Interviewer: What surface does this nanobody cover?

Designer: A mostly helical patch of charged and hydrophobic residues on the integrase catalytic domain of InsF, the Escherichia coli transposase for insertion sequence IS3D. All structures and binding effects here are computed from a predicted interface, not measured.

Interviewer: The target sequence is: YASGPNQKWAGDITYLRTDEGWLYLAVVIDLWSRAVIGWSMSPRMTAQLACDALQMALWRRKRPRNVIVHTDRGGQYCSADYQAQLKRHNLRGSMSAKGCCYDNACVESFFHSLKVECIHGEHFISREIMRATVFNYIECDYNRWRRHSWCGGLSPEQFENKNL

The starting nanobody, numbered sequentially along its chain, is: EVQLVESGGGLVQPGGSLTLSCAASGFTVSDYALAWYRQAPGKKRELVAGIMSDGFTIYMDSVKGRFTISRDNAKNSVYLQMNSLRAEDTAVYYCATSVRRSGRPVTVWGQGTLVTVSS

Predicted complex (target, then binder):
Amino acid sequence: YASGPNQKWAGDITYLRTDEGWLYLAVVIDLWSRAVIGWSMSPRMTAQLACDALQMALWRRKRPRNVIVHTDRGGQYCSADYQAQLKRHNLRGSMSAKGCCYDNACVESFFHSLKVECIHGEHFISREIMRATVFNYIECDYNRWRRHSWCGGLSPEQFENKNL
Amino acid sequence: EVQLVESGGGLVQPGGSLTLSCAASGFTVSDYALAWYRQAPGKKRELVAGIMSDGFTIYMDSVKGRFTISRDNAKNSVYLQMNSLRAEDTAVYYCATSVRRSGRPVTVWGQGTLVTVSS
């Protein structure tokens, strides 16, 4: 349970289907507000995908220290590059055993919302169209207007503004 | 009503520069993420650059180092500075944001401005 910003973040990767092939999406979510604070997309599921999402989160949160960053045990999160980035920025990595419910559930809920609200029932011809859709969903909808019971019915942005 | 109006397109030589403007009305640009897209003849519309509400910017690889997105809150406008233009940059350029209508996200597009890069 996070009582304020930048105490616990959770990261995970999903895949999105297009006619050109898969597009992988890595996200970092602040567990305090459910805000998506970092994201990255690539046609390849690599360590760089996870690193880029983390770098965005670090920039946007002004490089906070001693944040616990929860992930699964996926190869991208076990990579030397990702682990070095955690160490370099004084972040504490935490990897759930398979089936850890709480931290995974927050990111899984976001991926479910993205897929149900923006992707399901639509046809994506190219990765670039999918990139645009994901960008708009995260930054123009989810963070700004998507209401959560965890946040007392506020969106992530509203919750952070009220509680800062 | 949310509206976006692009301007600044035109004909330019390879290696030249243009600045596109996107004037917004019906909302405050600093409260929203906005982006430039482009669509070349016979091709799919693609994201070019975006600016988030907190000022973080993103660029597609094909334009990094050549294009700069910026925002002027006093003029309620977003700009795309395009330098070192190439023939493959020829396209109609659109400014876009997303709003929520009837509980669903909907992209609002401008009418577009044509950029032609011709040798």
């Amino acid at each position: 349970y996070a009582s304020g910003p930048n105490q616990k973040w959770a990261g995970d990767i999903t895949y999105l289907r297009t006619d050109e092939g898969w597009l992988y999406l890595a996200v970092v979510i602040d567990l305090w507000s459910r805000a998506v604070i970092g994201w990255s997309m690539s046609p390849r599921m690599t360590a760089q995908l996870a690193c880029d999402a983390l770098q965005m989160a670090l920039w946007r949160r002004k490089r906070p220290r001693n944040v616990i960053v929860h992930t699964d045990r996926g190869g991208q999160y076990c990579s030397a590059d990702y682990q070095a980035q955690l160490k370099r920025h004084n972040l504490r990595g935490s990897m759930s055993a398979k089936g850890c419910c709480y931290d995974n559930a927050c990111v899984e809920s976001f991926f479910h919302s993205l897929k149900v609200e923006c992707i399901h029932g639509e046809h994506f011809i190219s990765r670039e169209i999918m990139r645009a859709t994901v960008f708009n969903y995260i930054e123009c909808d989810y963070n700004r207007w998507r209401r959560h019971s965890w946040c007392g019915g506020l969106s992530p942005e509203q919750f952070e503004n009220k509680n800062l | 009503e949310v509206q976006l109006v692009e301007s600044g397109g035109g004909l330019v030589q390879p290696g030249g520069s243009l600045t596109l403007s996107c004037a917004a009305s019906g909302f405050t640009v600093s409260d929203y993420a906005l982006a430039w897209y482009r669509q070349a003849p016979g091709k799919k519309r693609e994201l070019v650059a975006g600016i988030m509400s907190d000022g973080f910017t993103i660029y597609m690889d094909s334009v990094k180092g050549r294009f700069t997105i910026s925002r002027d809150n006093a003029k309620n406008s977003v700009y795309l500075q395009m330098n070192s233009l190439r023939a493959e940059d020829t396209a109609v350029y659109y400014c876009a944001t997303s709003v929520r209508r009837s509980g669903r996200p909907v992209t609002v597009w401008g009418q577009g401005t044509l950029v032609t890069v011709s040798s």

What does Asp31Gln do in CDR1?

Designer: It is predicted to be tolerated, and the starting design stays the reference, meaning the best so far. Either residue hydrogen-bonds to target Arg144 through its backbone, which may explain why the side chain matters little.

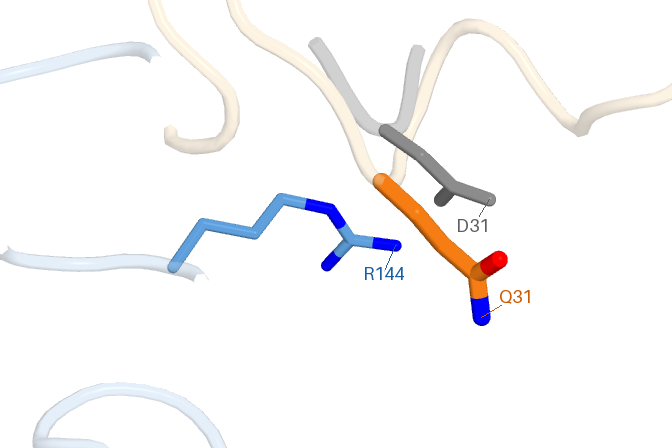
Asp31Gln beside target Arg144, with the old side chain gray, the new one orange and the target blue. The close-ups each come from a single predicted structure, whose polar contacts are dashed; the description keeps to bonds found in a majority of the models.

Interviewer: And Gly50Trp in CDR2?

Designer: Computed binding goes down. Glycine only grazes target Phe135, and the tryptophan variant has no reliable placement. There is probably too little room for such a large ring.

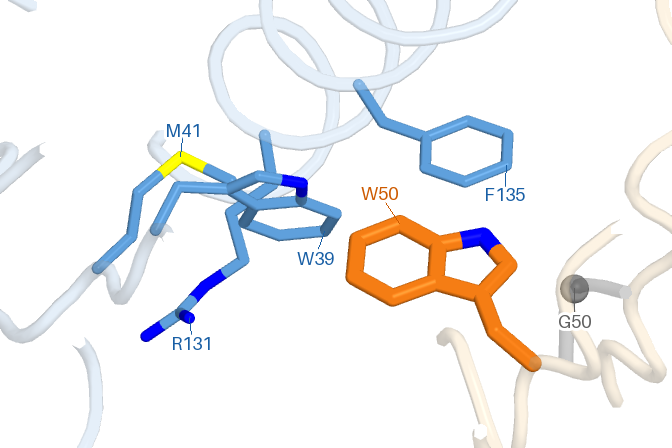
Gly50Trp with target Trp39, Met41, Arg131 and Phe135.

Interviewer: What about Asp31Arg/Ala33Gly/Val99Arg?

Designer: That comes out ahead in the prediction and becomes the reference. Arg31 keeps the backbone bond to target Arg144, Gly33 loses alanine's packing against target Glu139, and Arg99 in CDR3 remains peripheral. Its neighbor Ser98 gains hydrogen bonds to target Asp141 and Trp145, so the benefit may be indirect, and no single mutation can claim it.

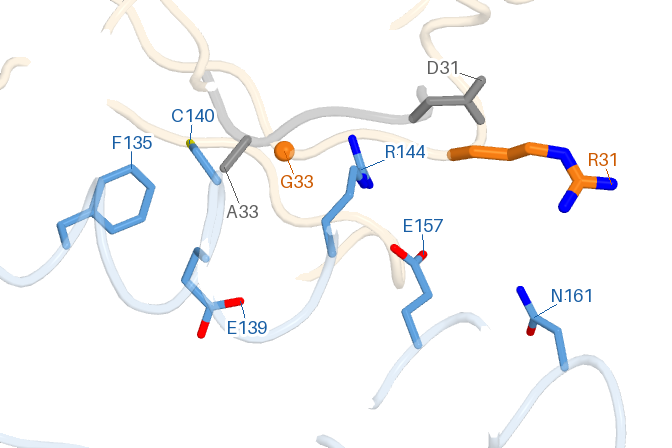
Asp31Arg/Ala33Gly with target Glu139, Cys140 and Arg144.

Interviewer: How does Phe56Glu fare?

Designer: Computed binding holds about level, so the reference keeps Phe56. This CDR2 ring lies against target Met56 and Arg60, whereas glutamate rests on target Trp59. New CDR1 backbone bonds to target Arg144 and Trp145 may offset the contacts lost.

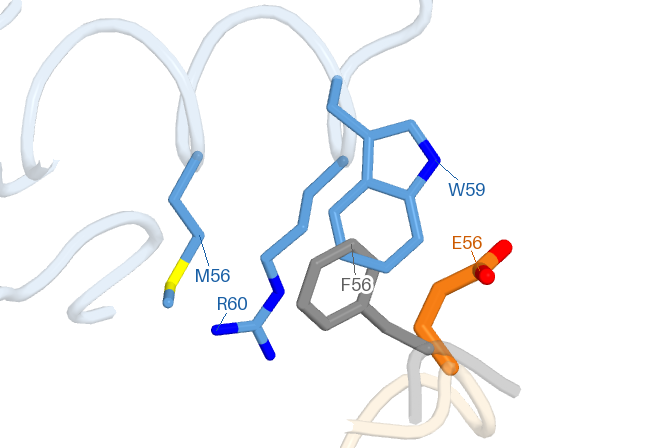
Phe56Glu with target Met56, Trp59 and Arg60.

Interviewer: And Tyr32Phe/Gly33Ser/Arg100Tyr?

Designer: It is a predicted loss. In CDR3, Arg100 forms salt bridges with target Glu117 and Asp141, which neutral tyrosine cannot replace. Phe32 also loses contact with target Trp145, Ser33 adds little, and the binder shifts. The missing charge is a plausible cause, though it is not isolated.

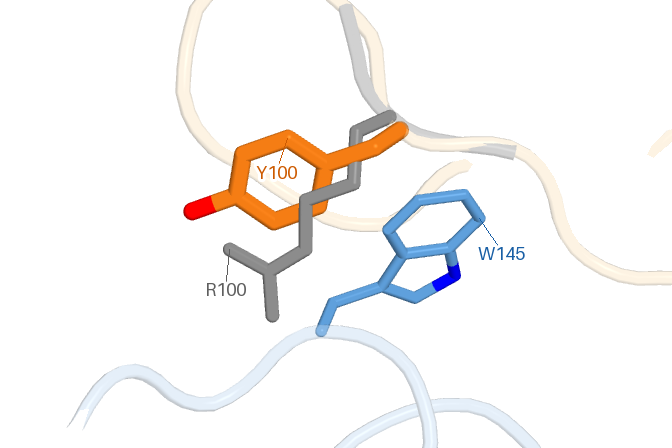
Arg100Tyr near target Trp145, with the old binder laid onto the new pose.

Interviewer: What happens with Thr107Ile in CDR3?

Designer: It is computed to be unfavorable. Threonine hydrogen-bonds to target Asn136, while isoleucine only leans against it. That packing, even with new bonds elsewhere, apparently fails to repay what is lost.

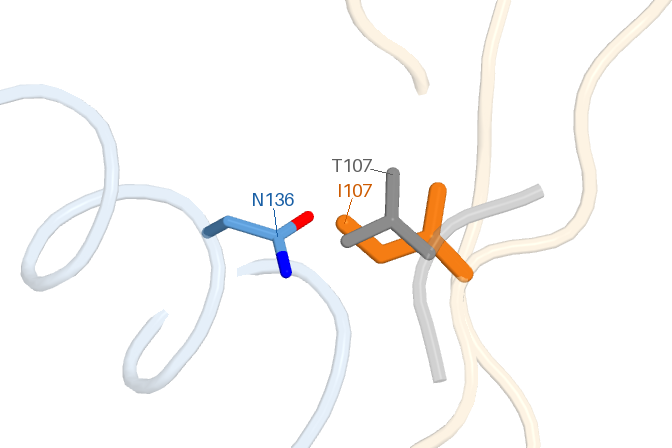
Thr107Ile beside target Asn136.

Interviewer: How about Ile58Leu/Ser98Arg/Arg104Tyr?

Designer: Computed binding falls sharply, with no dependable pose. In the reference, Ile58 sits against target Trp39 and Phe135, Ser98 bonds to target Asp141, and Arg104 bonds to the target backbone at Val116 and Glu117. Disturbing any of these could be responsible.

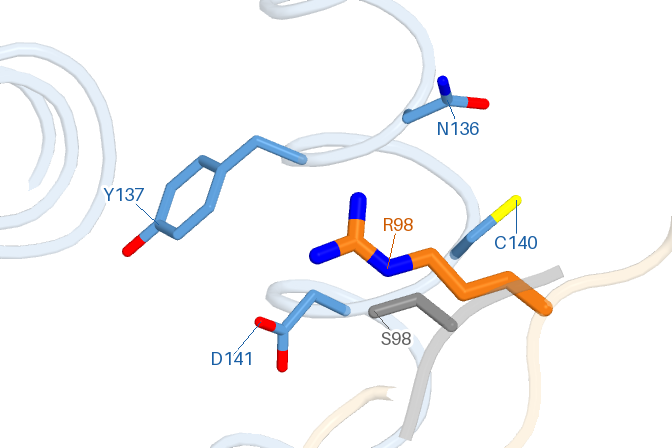
Ser98Arg with target Asn136, Tyr137, Cys140 and Asp141.

Interviewer: And Thr28Ile/Tyr32Ser/Thr107Phe?

Designer: A large predicted gain makes this the new reference. Phe107 trades the hydrogen bond for packing across target Ala132, Thr133 and Asn136, a broader surface than isoleucine reaches. The smaller Ser32 still touches target Arg144 and may let CDR1 settle closer, since Gly33 gains a backbone-to-backbone bond with target Glu139. Ile28 makes no lasting contact. The credit belongs to the set.

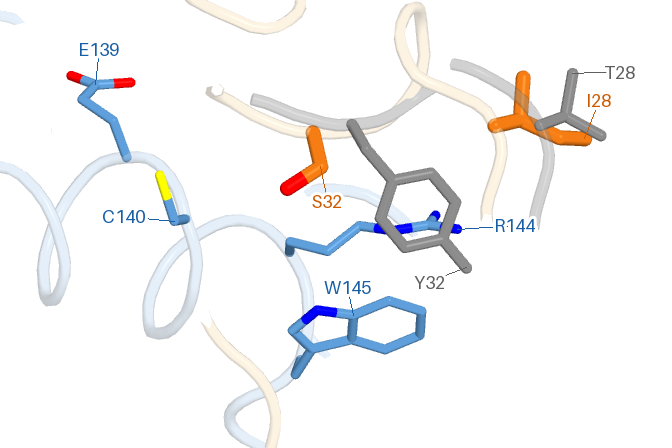
Thr28Ile/Tyr32Ser with target Glu139, Cys140, Arg144 and Trp145.

Interviewer: What does Gly33Ala/Met52Leu/Ser53Ala do?

Designer: It is predicted to be severely damaging. Met52 in CDR2 spans target Trp39, Met56, Arg60, Phe135 and Glu139, and the shorter, branched leucine misses the first two. Ala33 exchanges the backbone bond for packing, while position 53 hardly meets the target either way.

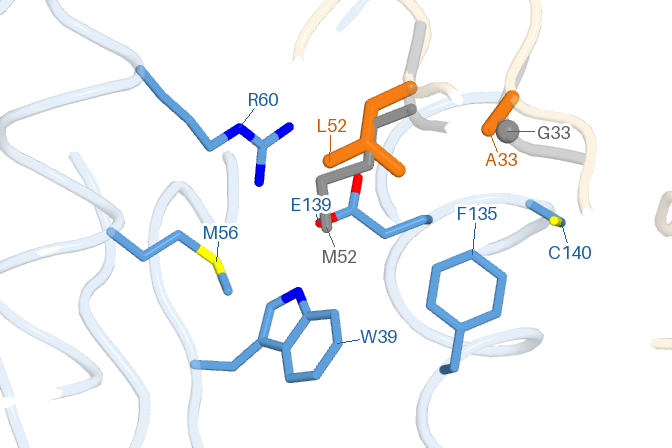
Gly33Ala/Met52Leu with target Trp39, Met56, Phe135 and Glu139.

Interviewer: And Gly33Ala/Met52Leu/Phe107Ala?

Designer: This also comes out far behind in the prediction. Ala33 again lacks the backbone bond, Leu52 keeps only target Phe135 and Glu139, and Ala107 just brushes target Asn136. Thinner packing at two separate sites is the likely cost.

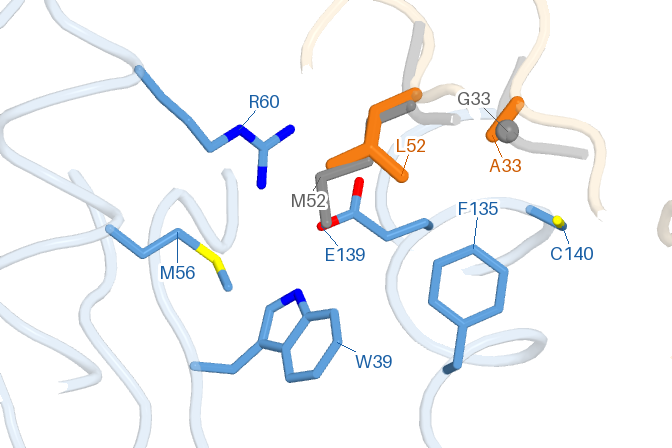
Gly33Ala/Met52Leu with target Arg60, Phe135, Glu139 and Cys140.

Interviewer: What about Ala35Val/Asp54Glu/Ile58Leu?

Designer: The predicted loss is large, and the binder finds no clear placement. In the reference, Ala35 and Ile58 both touch target Phe135, and Asp54 forms a salt bridge with target Arg60. These mutations preserve chemistry but alter size or branching, which suggests a tight fit somewhere among them.

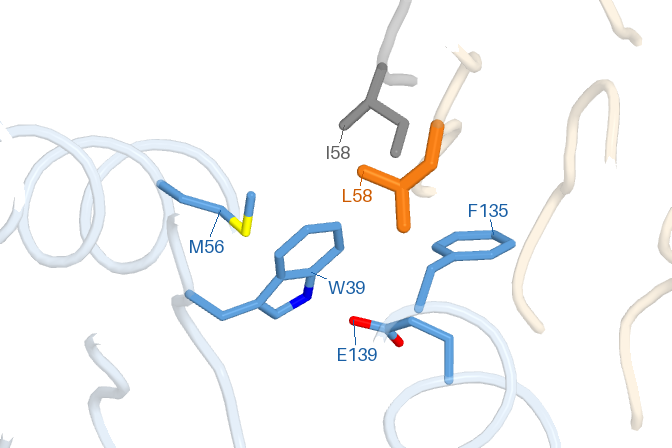
Ile58Leu with target Trp39, Met56, Phe135 and Glu139.

Interviewer: What does Gly33Ala do alone?

Designer: It is computed to be roughly neutral, and glycine stays. Packing against target Glu139 and Cys140 seems to compensate for the backbone bond. That points to its companions in the earlier combinations, with Met52Leu the shared suspect.

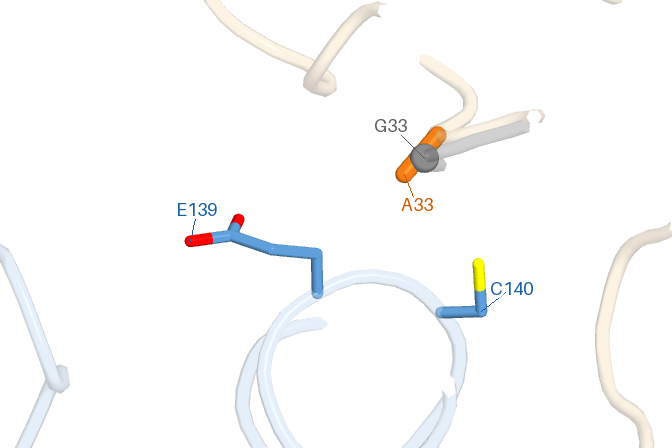
Gly33Ala beside target Glu139 and Cys140.

Interviewer: And Ser32Lys/Met52His/Arg100His?

Designer: Computed binding drops steeply. Histidine is a poor stand-in for either Met52's flexible hydrophobic chain or Arg100's charge, and lysine brings a positive charge near target Arg144. Without a trustworthy pose, these remain possible explanations.

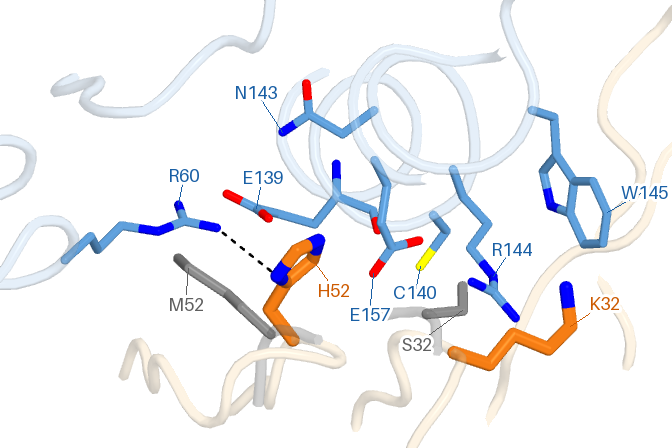
Ser32Lys/Met52His with target Arg60, Glu139 and Arg144.

Interviewer: How does Pro105His fare in CDR3?

Designer: It is predicted to be slightly advantageous and joins the reference. Histidine retains proline's packing against target Cys118, Tyr137 and Asp141 and adds a hydrogen bond to target Asn136. It also bonds backbone to backbone with target Glu117, plausibly using the amide hydrogen that proline lacks. Losses elsewhere, including Arg31's bond to target Arg144, may limit the gain.

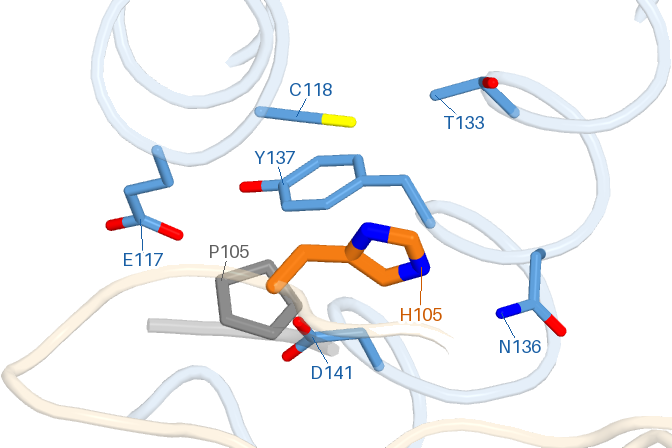
Pro105His with target Glu117, Cys118, Asn136 and Tyr137.

Interviewer: And Ser32Lys/Met52Arg/His105Ile?

Designer: That is computed to be strongly unfavorable, with no settled pose. It removes the side chains through which Ser32 and His105 bond to target Arg144 and Asn136. It also introduces positive charges near target Arg144 and Arg60, so repulsion may contribute.

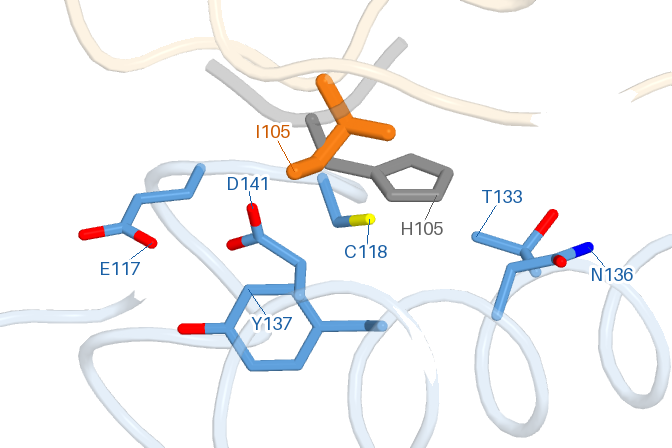
His105Ile with target Glu117, Cys118, Asn136 and Tyr137.

Interviewer: Which design is best overall?

Designer: The one carrying Thr28Ile/Asp31Arg/Tyr32Ser/Ala33Gly/Val99Arg/Pro105His/Thr107Phe, far ahead of the start in predicted binding. Its sequence is: EVQLVESGGGLVQPGGSLTLSCAASGFIVSRSGLAWYRQAPGKKRELVAGIMSDGFTIYMDSVKGRFTISRDNAKNSVYLQMNSLRAEDTAVYYCATSRRRSGRHVFVWGQGTLVTVSS

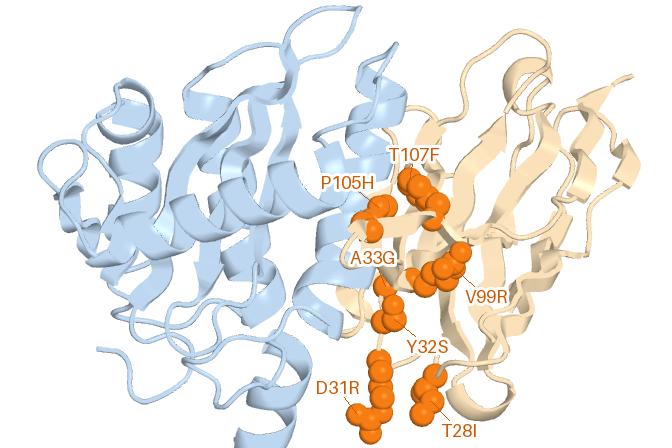
The final complex, with the target pale blue, the binder pale orange and side chains that differ from the start as orange spheres.

Interviewer: So what does this target want from a binder?

Designer: The predictions favor close hydrophobic packing around target Trp39, Met56 and Phe135, supplied by binder Met52, Ile58 and a small Ala35. They favor complementary charges, with binder Asp54 facing target Arg60 and binder Arg100 facing target Glu117 and Asp141. Around target Asn136, the preferred design has an aromatic ring at binder position 107 and a hydrogen-bonding histidine at 105, while small residues at 32 and 33 sit by target Arg144 and Glu139.

Binder positions 31 and 56 appear more forgiving. The predictions discourage tryptophan at 50 and isoleucine in place of threonine at 107. They also argue against replacing Met52, Ile58 or Arg100, though that evidence comes only from combined mutations.